# Replacements in a minibinder against an Actinomycetota cupin

The target is a cupin domain-containing protein from Actinomycetota: MSRPVVVVEPGQGHRFGNVEFLARTTDTPFFNLGIVTLGPGQGVERHVHRAEDDSFLVLDGTLSVTLGEDGREVAAGAGTFVLIPDGTPHAIVNNGATDVRILNIHAPGGFDRRIGLR

The starting binder has 67 residues: QRLKFSENPDQTVEEFQEFLREMIEKSTFPEKKKLAENFLEEMKDGMSDEEIIQRAEDFLIMISLAQ

Structure prediction before any mutation:
Amino acid sequence: MSRPVVVVEPGQGHRFGNVEFLARTTDTPFFNLGIVTLGPGQGVERHVHRAEDDSFLVLDGTLSVTLGEDGREVAAGAGTFVLIPDGTPHAIVNNGATDVRILNIHAPGGFDRRIGLR
Amino acid sequence: QRLKFSENPDQTVEEFQEFLREMIEKSTFPEKKKLAENFLEEMKDGMSDEEIIQRAEDFLIMISLAQ
């Protein structure tokens, strides 16, 4: 009944453009986890998730993050972790001149299935 | 590109379906096109309006993020 151990070598995850899923719903019910690479000017406009926490750890670069109803702004440098509970509006953008890389976690799992990824 | 969901669930579902059809027709990103096709297929297989709206929010985030 135990799930198999998953080992994903660099670059060998399930790619969807600039998103590389490393752990998917077929691997575990508890989260989806991926690496997101954002080029200069790339990001996601203000949005809200339902019934999941969205979180990320900045791996490289500095990500501009806008949080909550009041629009608190954070310049999240490498090593910064942000946990965004369900229902909390947020936006992200790379305002810098180089790529930003983040480790992104949606918890619990199911995000990949909800968007139609098979 | 921007989809403004209405407060009426029936109208919101119709708007999202039209968005998906337009995306399938016009998209130059094959993986986004496939995702939209999958979503439409699942909607026709019996997804409730509430589930459609909930999942559409996640879908739109991913489409916006992916390049």

The site centres on a hydrophobic patch made of target F16, V19, F21, F111 and I115. Around it lie exposed loop backbone, H47 and H49, and the arginines R50, R114 and R118. The binder engages it mainly through helices 2 and 3, placing M62 in the patch, L35 alongside, and acidic side chains opposite the arginines. All structures and binding outcomes here come from computation, not from measurement. Each mutant is built on, and compared with, the best design so far, called the incumbent.

## R55->Q/M62->Y/A66->Q

These replacements are expected to reduce affinity sharply. In the incumbent, binder R55 hydrogen-bonds to the backbone of target R113 and R114, M62 fills the patch, and A66 touches target F16. The mutant cannot be placed reliably, so its contacts are unknown. A shorter reach at 55 or a buried hydroxyl at 62 could be costly, but the effects cannot be separated.

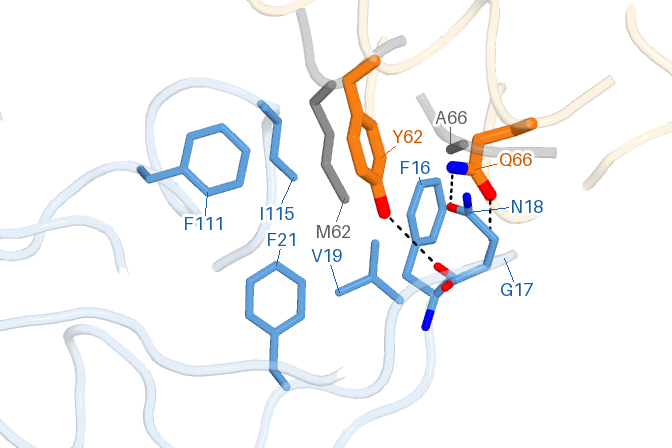
M62->Y and A66->Q near target F16, V19, F21, F111 and I115, with old side chains gray, new ones orange and target residues blue. Here and below, any dashes link polar atoms that lie close in one sampled model; some don't hold up in repeat predictions, and the text doesn't count them.

## E25->P/P30->E/N38->D

This mutant comes out behind in the prediction. Binder N38 hydrogen-bonds to the backbone of target G116, whereas D38 makes no lasting contact. Positions 25 and 30 stay off the interface, although proline could disturb helix 1. The binder shifts, bringing helix 1 against target R114, G116 and R118 while its E31, K32 and L35 leave target F16. Any of the three replacements could contribute.

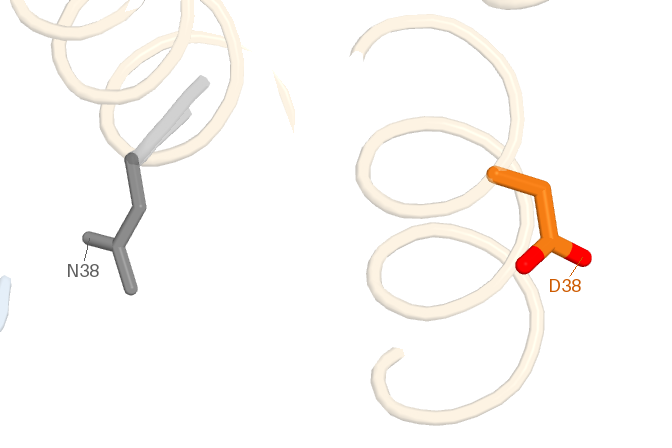
N38->D, with the old binder superposed on the new pose and no target residue near enough to draw.

## R2->N/I61->L/Q67->V

A large loss of affinity is predicted here. In the incumbent, R2 forms a salt bridge with target E45, I61 rests against target H47, and Q67 meets target N18 and Q42. Asparagine removes a charge and valine a polar group, but with no dependable model of the complex the cause stays open.

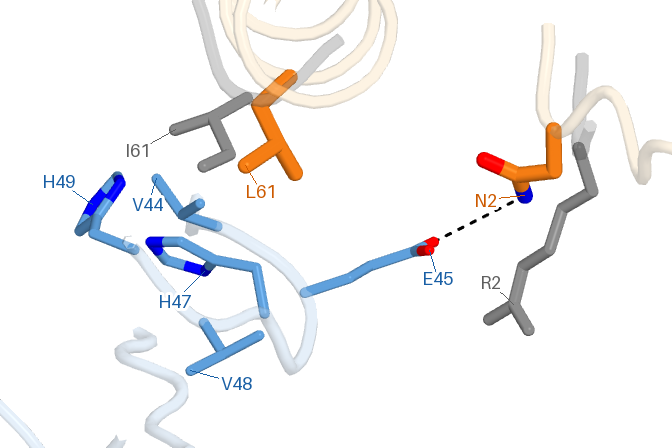
I61->L and R2->N beside target V44, E45, H47 and H49.

## Q54->Y

Predicted affinity is essentially unchanged, and the starting design remains the incumbent. Binder Q54, in helix 3, lies against target R50. Tyrosine keeps that contact and adds packing and a hydrogen bond with target R114. These extra interactions may be too exposed to solvent to pay.

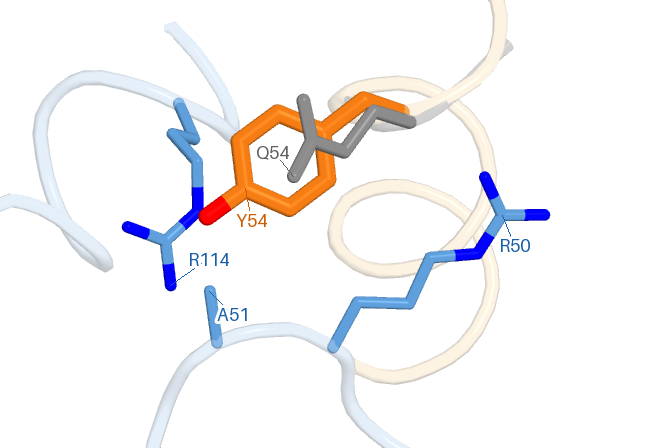
Q54->Y with target R50, A51 and R114.

## A66->L

This replacement is expected to enhance affinity and is carried forward in the new incumbent. Position 66, in the binder's terminal loop, touches target F16 both before and after, and leucine plausibly covers more of the ring. Nearby contacts rearrange: binder E31 gains target G17, binder K32 and M62 release F16, and binder E42 loses its salt bridge to target R118.

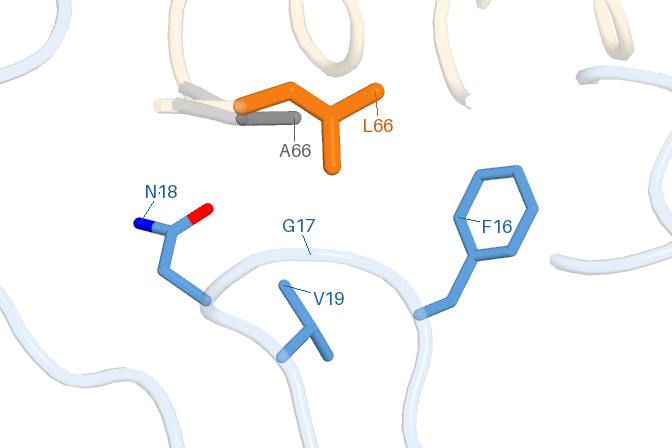
A66->L beside target F16, G17, N18 and V19.

## E31->F

The mutant falls far behind in the prediction. Binder E31, in helix 2, lies against target F16 and G17 and hydrogen-bonds to the G17 backbone. A phenylalanine side chain cannot make that bond, which may be why no convincing binding mode emerges despite the aromatic neighbour.

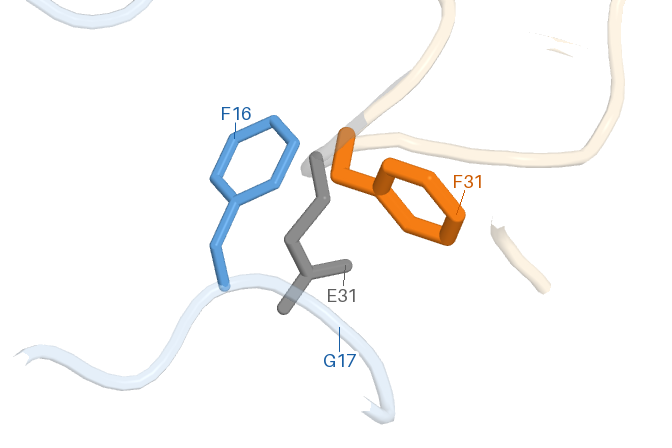
E31->F next to target F16 and G17.

## M62->W

Tryptophan is expected to reduce affinity greatly. It touches the same target residues as methionine, V19, F21, F111 and I115, but binder E31 loses its bond to target G17 and binder L35 loses target I115. The indole is probably too bulky for the patch and props helix 2 out of place.

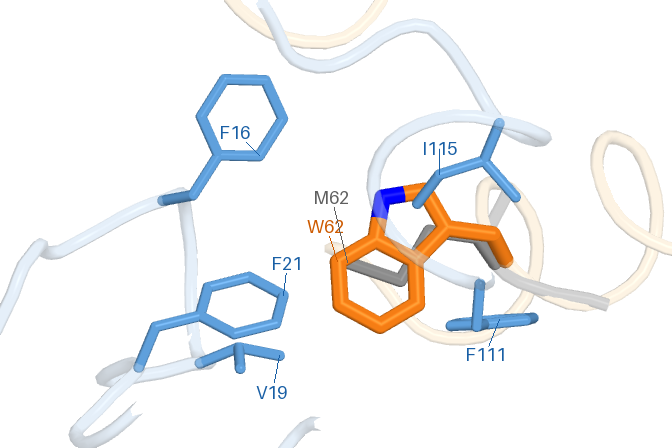
M62->W among target F16, V19, F21, F111 and I115.

## R55->W

This mutant comes out well behind in the prediction, with no trustworthy placement. Binder R55 reaches from helix 3 to the backbone of target R113 and R114, near the end of a helix. Arginine suits the free carbonyls typical of such a spot, and a rigid indole is unlikely to reproduce those bonds.

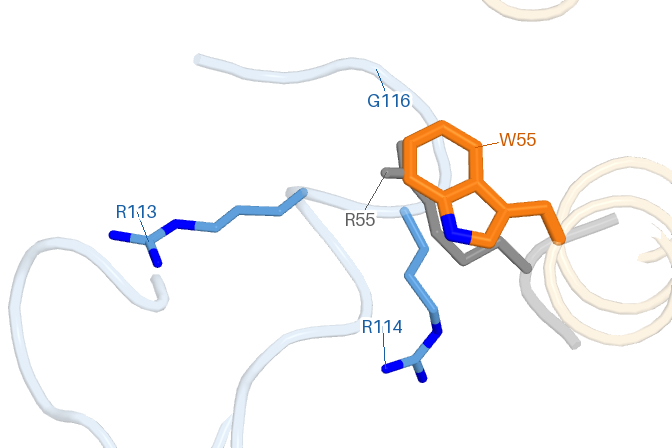
R55->W near target R113, R114 and G116.

## L66->T

A steep drop in affinity is expected. Threonine touches target G17 instead of F16, while binder E31 loses its hold on G17 and binder L35 leaves target I115. Binder I61 gains target V44 and M62 regains F16, evidently without compensating. A small polar side chain seems a poor substitute for leucine against the ring.

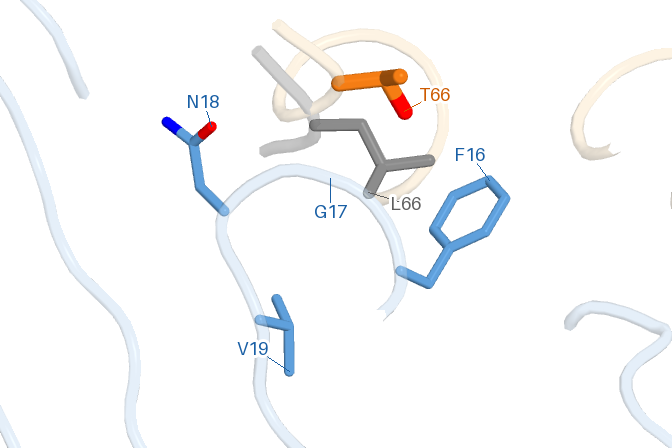
L66->T with target F16, G17, N18 and V19.

## L66->F

Phenylalanine also lands far behind in the prediction. It keeps target F16 and extends onto G17, but binder E31 loses its contacts with G17, and the backbone bond between binder Q67 and target N18 disappears. Threonine and phenylalanine thus both touch G17 as E31 lets go, suggesting that leucine's advantage is covering F16 without disturbing this loop.

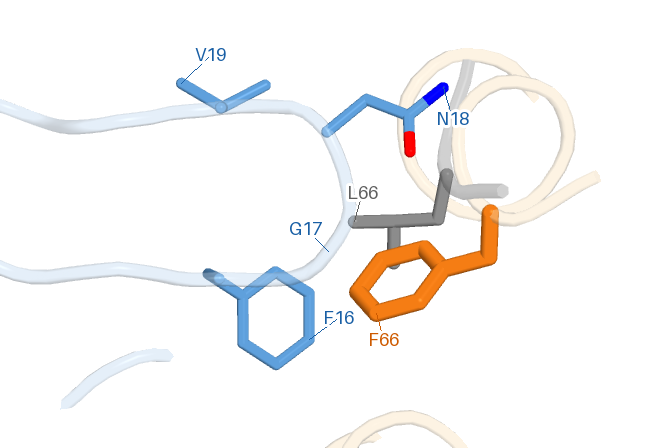
L66->F with target F16, G17, N18 and V19.

## D58->E

This replacement is expected to reduce affinity severely. Binder D58, in helix 3, sits against target F111 and forms a salt bridge with target R114. Glutamate keeps the charge, yet the complex can no longer be modelled with confidence. There may simply be no room for another methylene.

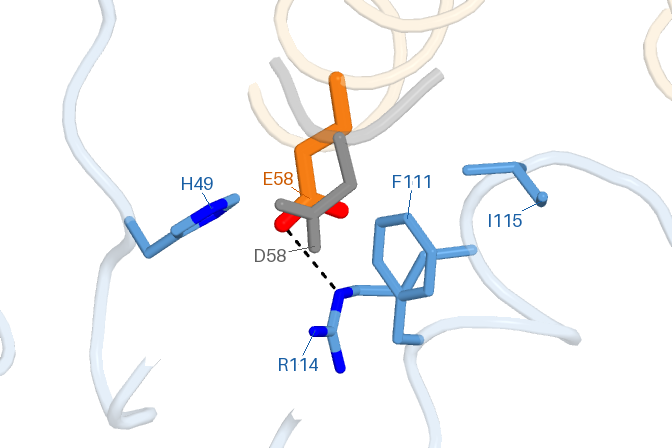
D58->E amid target H49, F111, R114 and I115.

## N38->D/E41->R/Q67->D

The prediction puts this mutant far behind and offers no reliable structure. Binder E41 pairs with target R118, so arginine there would set like charges together. An aspartate side chain cannot donate a hydrogen bond, as binder N38 probably does to target G116, and at 67 it may upset the bond to target Q42. None of these effects is isolated.

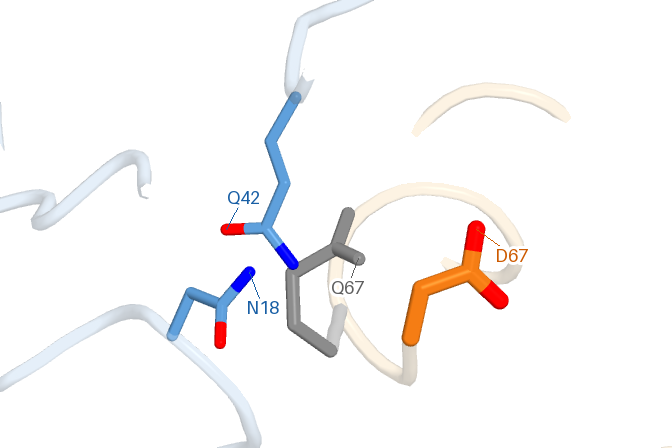
Q67->D beside target N18 and Q42.

## E31->S/N38->G/I61->T

Together these are expected to weaken binding substantially. All three trim binder side chains that reach the target: E31 to G17, N38 to G116, and I61 to H47 and H49. Glycine may also loosen helix 2. The mutant's position is too uncertain to show which contacts survive.

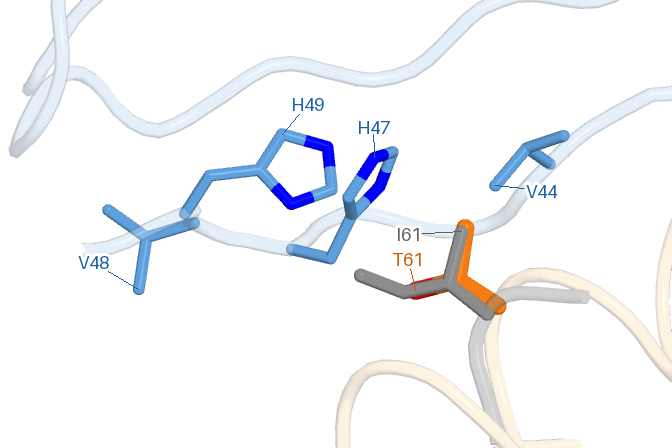
I61->T near target V44, H47, V48 and H49.

## K34->E/M62->F/Q67->N

This mutant comes out ahead in the prediction, and all three replacements join L66 in the incumbent. Binder F62 keeps methionine's partners and adds target F16, plausibly filling the aromatic patch without tryptophan's bulk. Binder E34 now lies against F16, which lysine only grazes, and its charge may suit this arginine-rich site. Binder N67 preserves glutamine's contacts with target N18 and Q42. The gain belongs to the set, since none is tested alone.

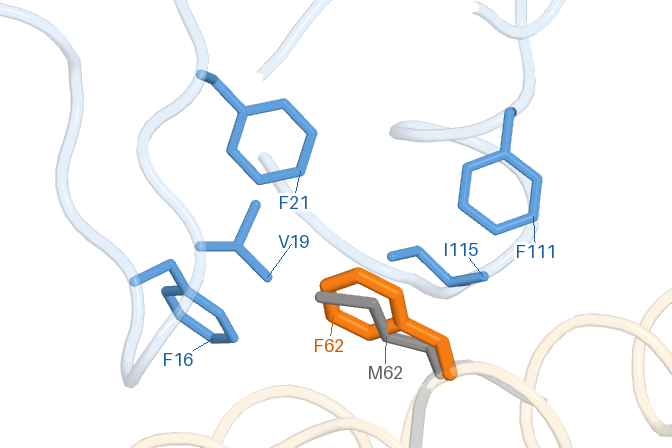
M62->F among target F16, V19, F21, F111 and I115.

## E31->Y/E42->M/R55->W

These replacements are expected to reduce affinity. Binder Y31 still touches target F16 and G17, and W55 still touches target R114, but both positions lose their hydrogen bonds to target backbone. Position 42 remains marginal. Binder L35 also loses target I115, and F62 loses F16. New contacts, including a hydrogen bond from binder D58 to target H49, apparently do not offset this.

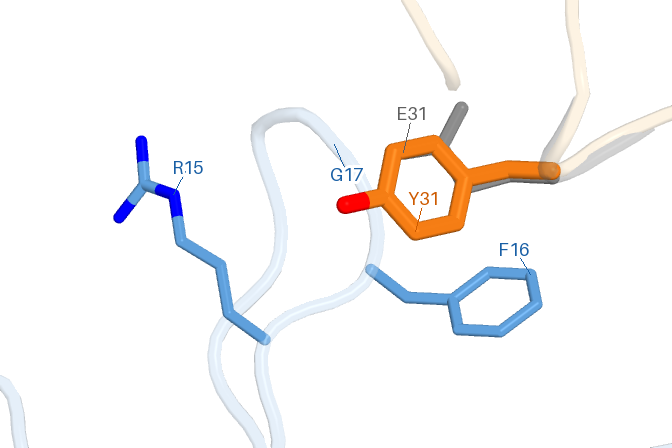
E31->Y next to target R15, F16 and G17.

## T12->S/E31->Y/Q54->Y

The mutant trails the incumbent in the prediction. Binder position 12 is away from the interface, and Y54 adds contacts with target R50 and R114, although that replacement alone is neutral in the starting design. Binder Y31 keeps target F16 but loses G17, and L35 again leaves target I115. Position 31 is therefore the likeliest cause, though not a proven one.

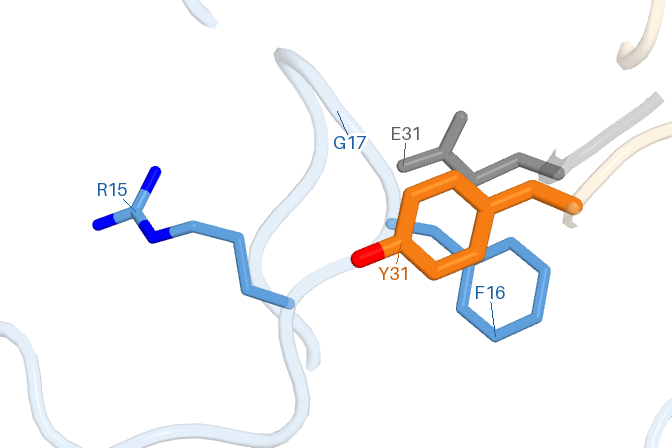
E31->Y with target R15, F16 and G17.

## The final design and what the target wants

The best design carries K34->E/M62->F/A66->L/Q67->N, has a confidently modelled interface, and is expected to bind more tightly than the start: QRLKFSENPDQTVEEFQEFLREMIEKSTFPEKKELAENFLEEMKDGMSDEEIIQRAEDFLIFISLLN

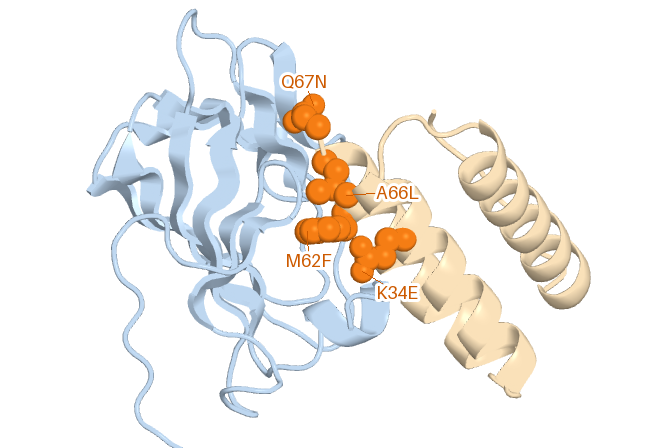
The final complex, target pale blue and binder pale orange, with side chains that differ from the start as orange spheres.

The predictions favor a closely fitted hydrophobic centre, with binder F62 in the patch and L35 and L66 against target F16. Methionine also serves at 62, but tryptophan does not, and at 66 leucine is preferred to alanine, threonine and phenylalanine. Binder I61 and L65 extend this surface toward target H47 and V44, while E34 and N67 are supported only in combination with F62.

Around that centre, the favored designs keep polar side chains that bond to target backbone: E31 to G17, N38 to G116, and R55 to R113 and R114. They also keep binder E41, E57 and D58 opposite target R118, R50 and R114, respectively. The predictions argue against lengthening D58 and against trading the hydrogen bonds at 31 or 55 for aromatic packing.